# Reshaping a minibinder against a LytTR-type domain

Our starting design was a 92-residue minibinder, modelled with its third strand paired against a strand of the target and its first helix lying alongside. The target was an HTH LytTR-type domain-containing protein from Cytophagales.

Target sequence: MKQTSISIGGRQNVNPKEVIRLQADINYTRVFLADGKKILVATTLKEIEIRFSAFPKFVRINKSVIINIDCIKYINDEQIIFQNGETLTPSRRRKKAFFAIYHH

Starting design: MRFRVTDSSGEESSLVGTLDVFIDEDGEVEMAFLIEENLGDDEEREDRVERSMKEIEKELKKAVGLDEEEKIEIVKKIFEKYNFSAKYLREQ

Predicted complex (target, then binder):
Amino acid sequence: MKQTSISIGGRQNVNPKEVIRLQADINYTRVFLADGKKILVATTLKEIEIRFSAFPKFVRINKSVIINIDCIKYINDEQIIFQNGETLTPSRRRKKAFFAIYHH
Amino acid sequence: MRFRVTDSSGEESSLVGTLDVFIDEDGEVEMAFLIEENLGDDEEREDRVERSMKEIEKELKKAVGLDEEEKIEIVKKIFEKYNFSAKYLREQ
Repeated sequence: MKQTSISIGGRQNVNPKEVIRLQADINYTRVFLADGKKILVATTLKEIEIRFSAFPKFVRINKSVIINIDCIKYINDEQIIFQNGETLTPSRRRKKAFFAIYHH
Repeated sequence: MRFRVTDSSGEESSLVGTLDVFIDEDGEVEMAFLIEENLGDDEEREDRVERSMKEIEKELKKAVGLDEEEKIEIVKKIFEKYNFSAKYLREQ
């Protein structure tokens, strides 16, 4: 069985199954973990997107957010609801592409 | 370098998380801060964490030629400026 981990910078690695989303802030990127913890790294979201490119379950929904679609509980007309109860509203353009993949 | 960071701004100390810092031979600084789940959503505290990290990176990039103990003290003093207490975790 192969275990894969992804470097997110700061010499930190994460199991992609444990990452629910990534959010760029002005100075840092926040990596949200399924257990409710967060990791702050200086690595840009653009660079992290490249590192996650082998994992098609990670979808960029706008310029500041990448999500793990395996961590989505459901999607309604306006938001994405994650299994941990958090919600996000994607951009209009990204919403259409996302619905085509997710079949809602 | 790894630091355990607690918030010392009130009478109660509370764990904030752990900072890892790596400085390569070119003086580039890599950092990661793990924020512990039990903090809840505290925007003021997280803002202080981000400001601390930015200032730490800036000052450590200027610290070419300082030894590790001097760099540890820089990190501790910056956390103290932002009302945190940082304990250096020595691997053993």

Binder F33 and I35 made backbone hydrogen bonds to target L40 and K38. On one side, the binder's strands covered target G10, R11 and Q12. On the other, its helix met target Y28 and R30.

Every structure and effect here was computed, so each verdict came from a prediction and none from an assay. Each design was built on, and compared with, the best one so far, which we'll call the working design.

## A32Y, I35Q and M53I

Binder A32 sat against target G10 and Q12, I35 against target K38 and L40, and M53 against target Y28 and L40. The predicted outcome was a large loss of affinity. No reliable pose emerged. Tyrosine may have been too big for the alanine's space, but any of the substitutions could have been responsible.

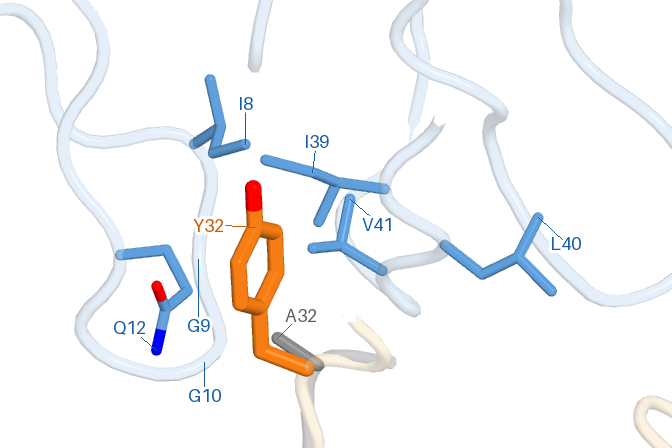
A32Y laid onto the earlier pose near target G10 and Q12, with the old side chain gray, the new one orange and target residues blue. Each close-up shows one of several predicted models, with close polar atoms joined by dashes; the text counts only contacts that most of the models share.

## F22Q, M31L and E50A

Binder F22 rested on target G10 and R11, and M31 only grazed the target. E50 touched target Y28 and formed a salt bridge with target R30, close to the like-charged D25. This variant was predicted to be a weaker binder than the working design.

Q22 kept only target G10, L31 still made little contact, and A50 touched target N27 and Y28. Losing the aromatic cover on target R11, along with salt bridges to target R30, K37 and K38, may have outweighed a new bridge to target R51.

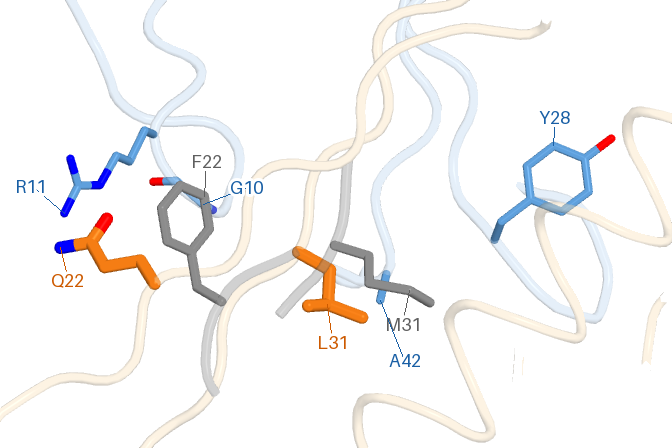
M31L and F22Q with target G10, R11, Y28 and A42.

## D20Q, F22Q and F33M

Binder D20 hydrogen-bonded to target Q12, F22 covered target G10 and R11, and F33 paired with target L40. The prediction pointed to looser binding.

Q20 and M33 preserved the hydrogen bonds, but Q22 touched only target R11, and binder M53 lost its bond to target Y28. Giving up both aromatic rings may have left the sheet less well packed.

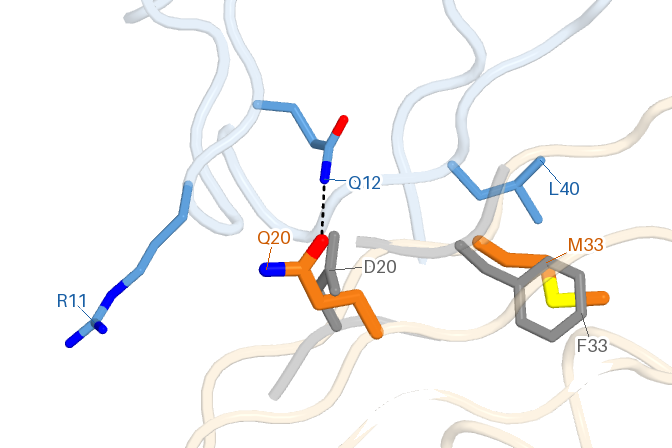
F33M and D20Q with target R11, Q12 and L40.

## F33I

Here was a lone substitution, at the binder residue whose backbone bonded to target L40. Relative to the working design, it made the modelled interaction weaker.

I33 kept that bond and even added packing on target L40, so the contacts did not explain the loss. Perhaps phenylalanine helped support the binder's own fold.

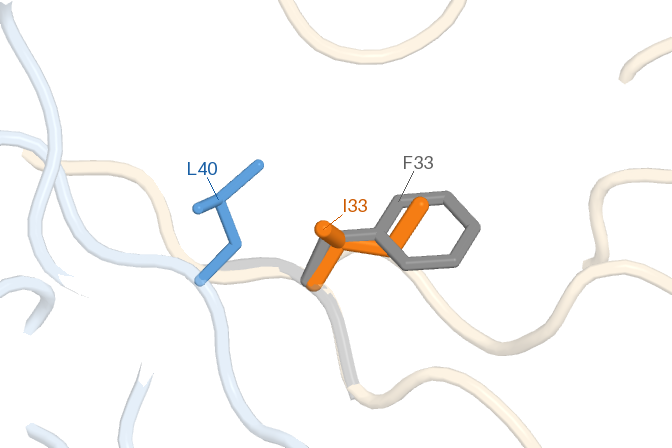
F33I beside target L40.

## L34N

Binder L34 lay against target K37. Changing it to asparagine came with a predicted drop in affinity.

N34 leaned on target I39 instead, and binder E36 lost its salt bridge to target K37. Asparagine is generally a poor strand former, which may have mattered in the middle of the paired strand.

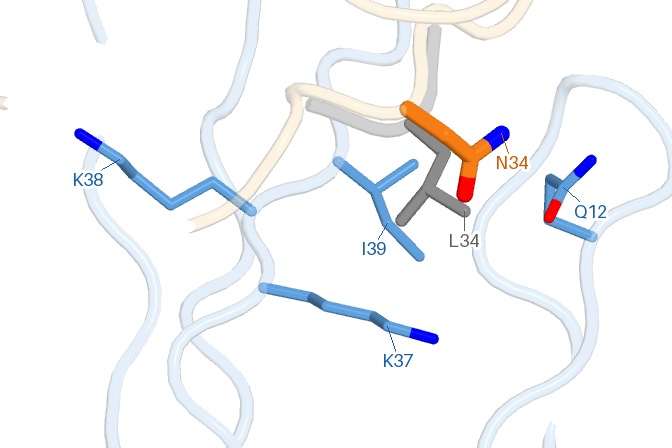
L34N with target Q12, K37, K38 and I39.

## M31Y, L34F and E36D

Consider binder M31, which only brushed the target, with L34 and E36, which both contacted target K37. With all three replaced, predicted affinity was neither raised nor lowered appreciably.

Y31 packed against target L40, V41 and A42, and F34 against target Q12 and I39. The shorter D36 lost its contact, and polar links to target Q12, R30 and K38 disappeared. The gains and losses plausibly cancelled, and we kept the starting design.

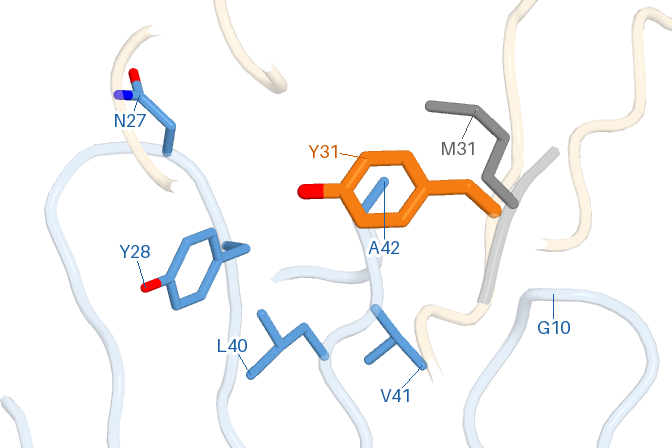
M31Y with target L40, V41 and A42.

## A32R, F33G and D41L

Binder A32 faced target G10 and Q12, F33 paired with target L40, and D41 formed a salt bridge with target K38. The predicted outcome was a steep fall in affinity.

The complex could not be modelled with confidence. Arginine may have crowded the alanine's site, and glycine may have loosened the strand, but their effects could not be separated.

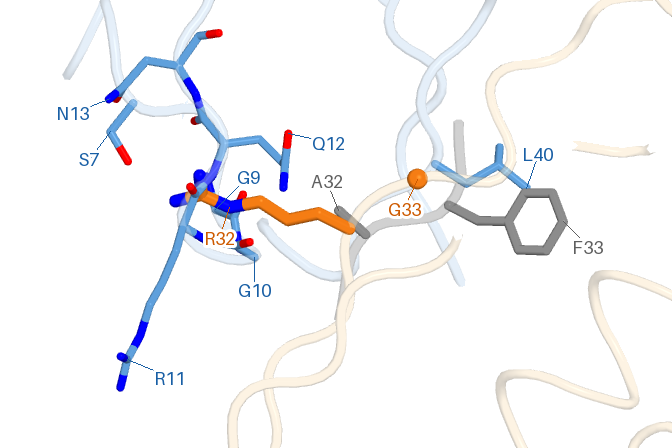
A32R and F33G laid onto the earlier pose near target G10, Q12 and L40.

## E30T, F33L and M53G

Binder E30 formed a salt bridge with target R11, while F33 and M53 both met target L40, and M53 also target Y28. This variant was predicted to bind far more weakly.

There was no dependable pose to inspect. Glycine would remove the methionine's packing and could destabilize the helix, though F33 was also gone.

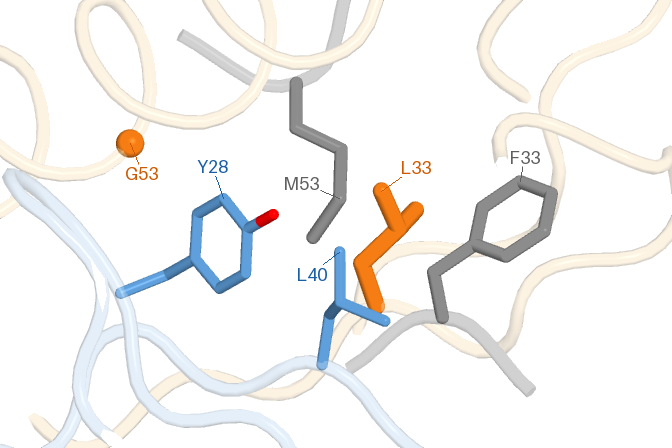
F33L and M53G with target Y28 and L40.

## E50Y

Binder E50 touched target Y28 and bridged to target R30, but sat near the negative charge of target D25. The tyrosine variant came out as probably tighter in the prediction, and became the working design.

Y50 packed on target D25, I26, Y28 and L40 and hydrogen-bonded to target N27. A neutral ring presumably relieved the repulsion and filled the site, while its hydroxyl offered a polar partner. Together these seemed worth more than the salt bridge.

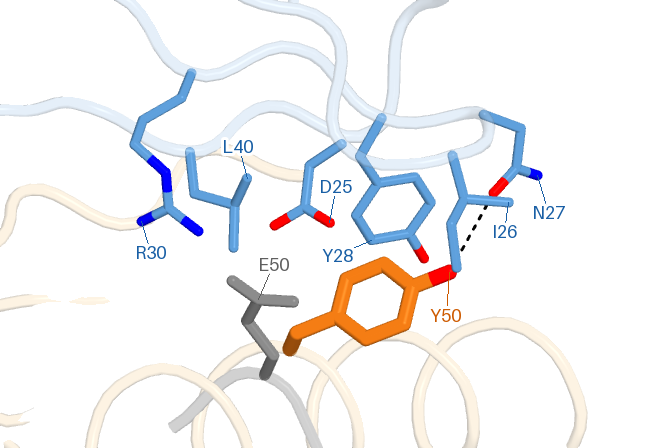
E50Y with target D25, I26, N27, Y28, R30 and L40.

## E30D, L34T and E37P

By now binder E30 only skimmed target G9 to R11, L34 touched target K37 and I39, and E37 hardly reached target G36. These substitutions made the predicted interaction stronger, and all were carried forward.

D30 packed on target G9 and hydrogen-bonded to the backbone of target G10. T34 kept target I39, and P37 settled against target G36 and K37. The shorter acid may have fitted better, threonine suits strands, and proline could have stiffened the loop, but the credit belonged to the set.

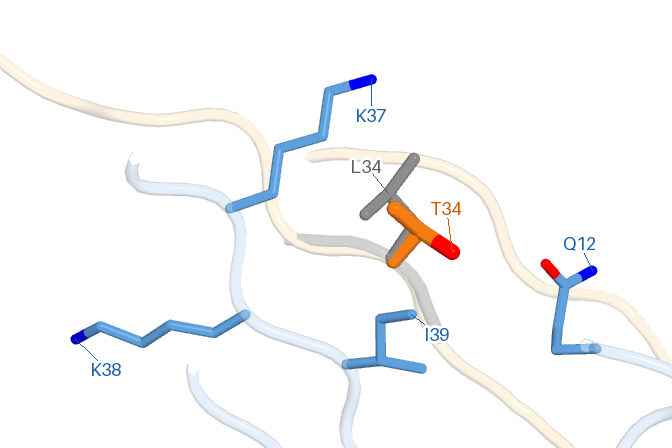
L34T with target Q12, K37, K38 and I39.

## I35W, D41Q and K54W

Binder I35 paired with and packed on target K38, D41 formed a salt bridge to that lysine, and K54 touched target Y28. The prediction was a gain in affinity, making this the new working design.

W35 kept the backbone bond and the packing, while Q41 and W54 made little contact. Binder T34 shifted to target K37, and Y50 regained a hydrogen bond to target N27 that had lapsed. A broad ring may suit the lysine's long hydrocarbon stem, but the contacts did not clearly account for the gain.

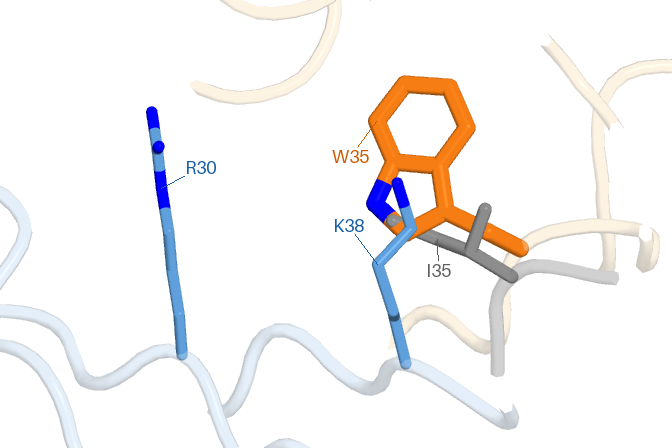
I35W with target R30 and K38.

## D30E, Q41D and Y50L

Binder D30 held target G9 and G10, Q41 had no lasting contact, and Y50 engaged target I26, N27 and Y28. With these three replaced, computed affinity was lowered.

D41 restored the salt bridge to target K38, but E30 lost the bond to target G10. L50 packed broadly yet could not hydrogen-bond to target N27. Those precise polar contacts may have mattered more than the recovered bridge.

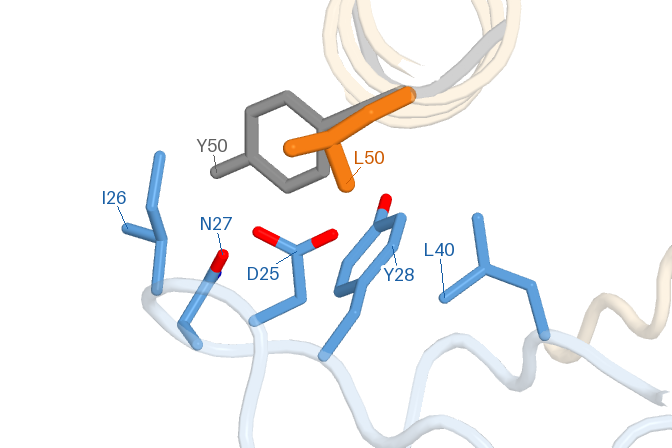
Y50L with target D25, I26, N27, Y28 and L40.

## F22L, M31W and F33Y

Binder F22 covered target G10 and R11, M31 now paired with and packed on target A42, and F33 paired with target L40. The predicted outcome was a large loss of affinity.

L22 and Y33 kept the old contacts, and W31 spread across target Y28, L40, V41 and A42. However, binder M53 let go of target Y28, and Y50 lost its bond to target N27. The added bulk may have nudged the helix aside.

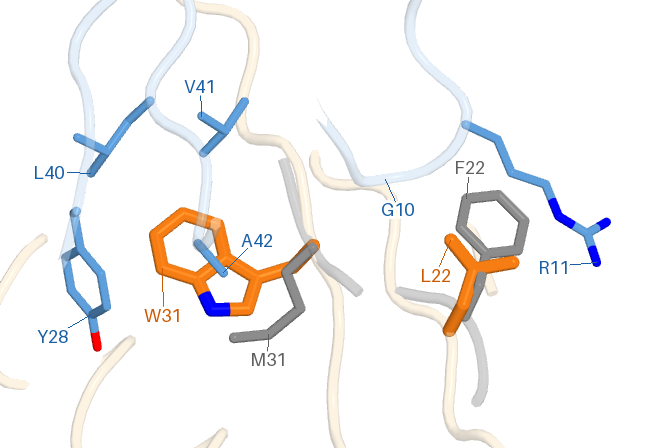
M31W and F22L with target G10, R11, Y28, L40, V41 and A42.

## D20E, Y50L and E57D

Binder D20, Y50 and E57 hydrogen-bonded to target Q12, N27 and Y28, respectively. This variant was predicted to be a much weaker binder.

E20 kept its bond. L50 again offered only packing, and the shorter D57 scarcely reached target Y28. Losing polar anchors along the same helix was a likely cause.

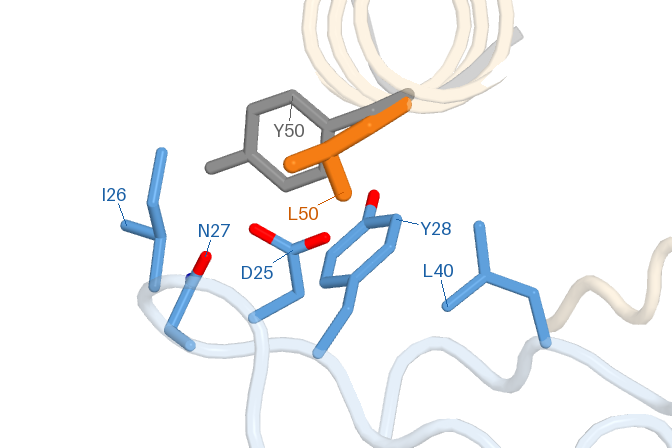
Y50L among target D25, I26, N27, Y28 and L40.

## S13P, W54R and Y82H

Binder S13 and Y82 had no regular contact with the target, and W54 only brushed target N27 and Y28. Predicted binding was about indistinguishable from the working design, which we retained.

R54 packed on those same target residues, while P13 and H82 stayed out of the interface. The extra contact apparently added little.

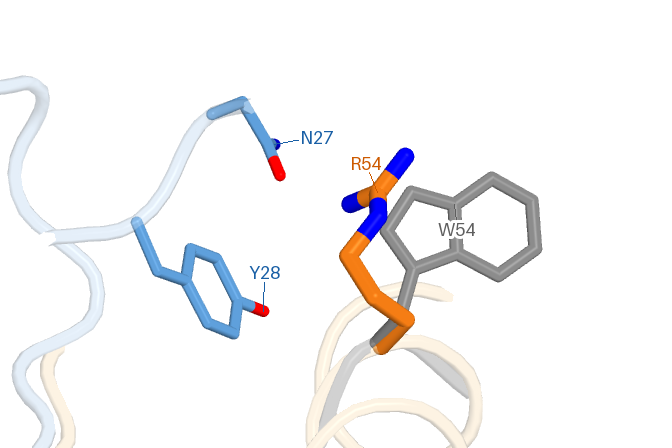
W54R with target N27 and Y28.

## G40A, W54R and E80K

Binder G40 and E80 made no steady contact, and W54 lay lightly on target N27 and Y28. These substitutions left the modelled interaction about as strong as before and were not adopted.

R54 again packed there, and neither A40 nor K80 engaged the target. Position 54 therefore seemed tolerant, with tryptophan probably dispensable.

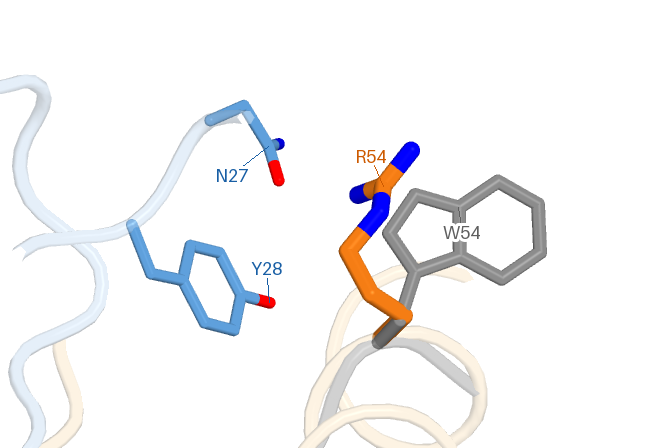
W54R beside target N27 and Y28.

## F22M, D30A and E57R

Binder F22 covered target G10 and R11, D30 held target G9 and G10, and E57 bonded to target Y28. The prediction was a severe loss of affinity.

No convincing pose remained. The substitutions altered anchors on both flanks of the paired strand, which may have been too much at once.

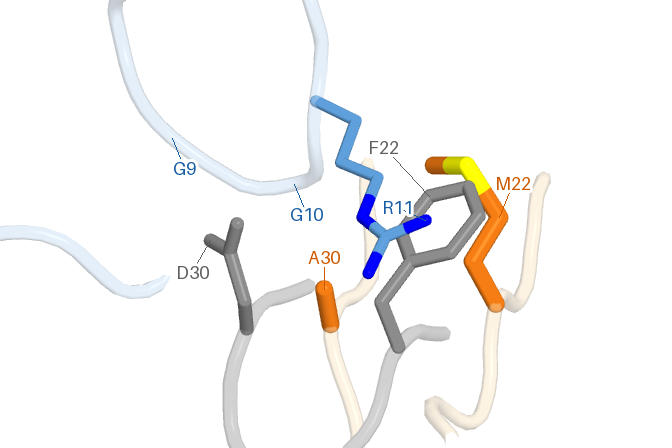
F22M and D30A with target G9, G10 and R11.

## What the predictions favored

The best design carried E30D, L34T, I35W, E37P, D41Q, E50Y and K54W. It had a confidently modelled interface and was predicted to bind far better than the start.

Final design: MRFRVTDSSGEESSLVGTLDVFIDEDGEVDMAFTWEPNLGQDEEREDRVYRSMWEIEKELKKAVGLDEEEKIEIVKKIFEKYNFSAKYLREQ

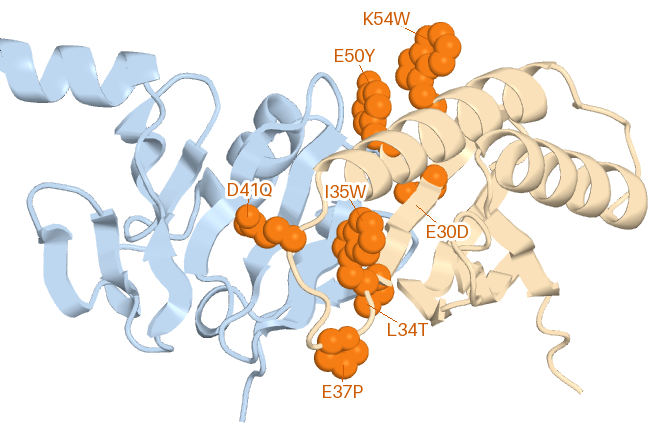
The final complex, with the target pale blue, the binder pale orange and side chains that differ from the start as orange spheres.

The predictions favored a binder strand whose positions 31, 33 and 35 paired with the backbone of target A42, L40 and K38. Phenylalanine suited position 33, where every replacement appeared in a design with weaker predicted binding. Threonine at 34 and tryptophan at 35 fitted against the target's lysines, though neither was tested alone.

Near target G9 to Q12, the favored binder had an aromatic F22, a small A32, a short acidic D30 and a hydrogen-bonding D20. On the helix, the clearest lesson was tyrosine at 50, combining packing with a hydrogen bond to target N27. Binder M53 supplied flexible hydrophobic cover for target Y28 and L40, E57 had the length to reach target Y28, and E46 bridged to target R30.

The predictions argued against an acid at 50 beside target D25 and asparagine at 34. Less certainly, because other substitutions came with them, they disfavored bulk at 32, tryptophan at 31, leucine in place of Y50, and replacing F22, M53 or E57. Above all, they favored keeping the strand pairing and the helix seated together, even at the cost of a salt bridge.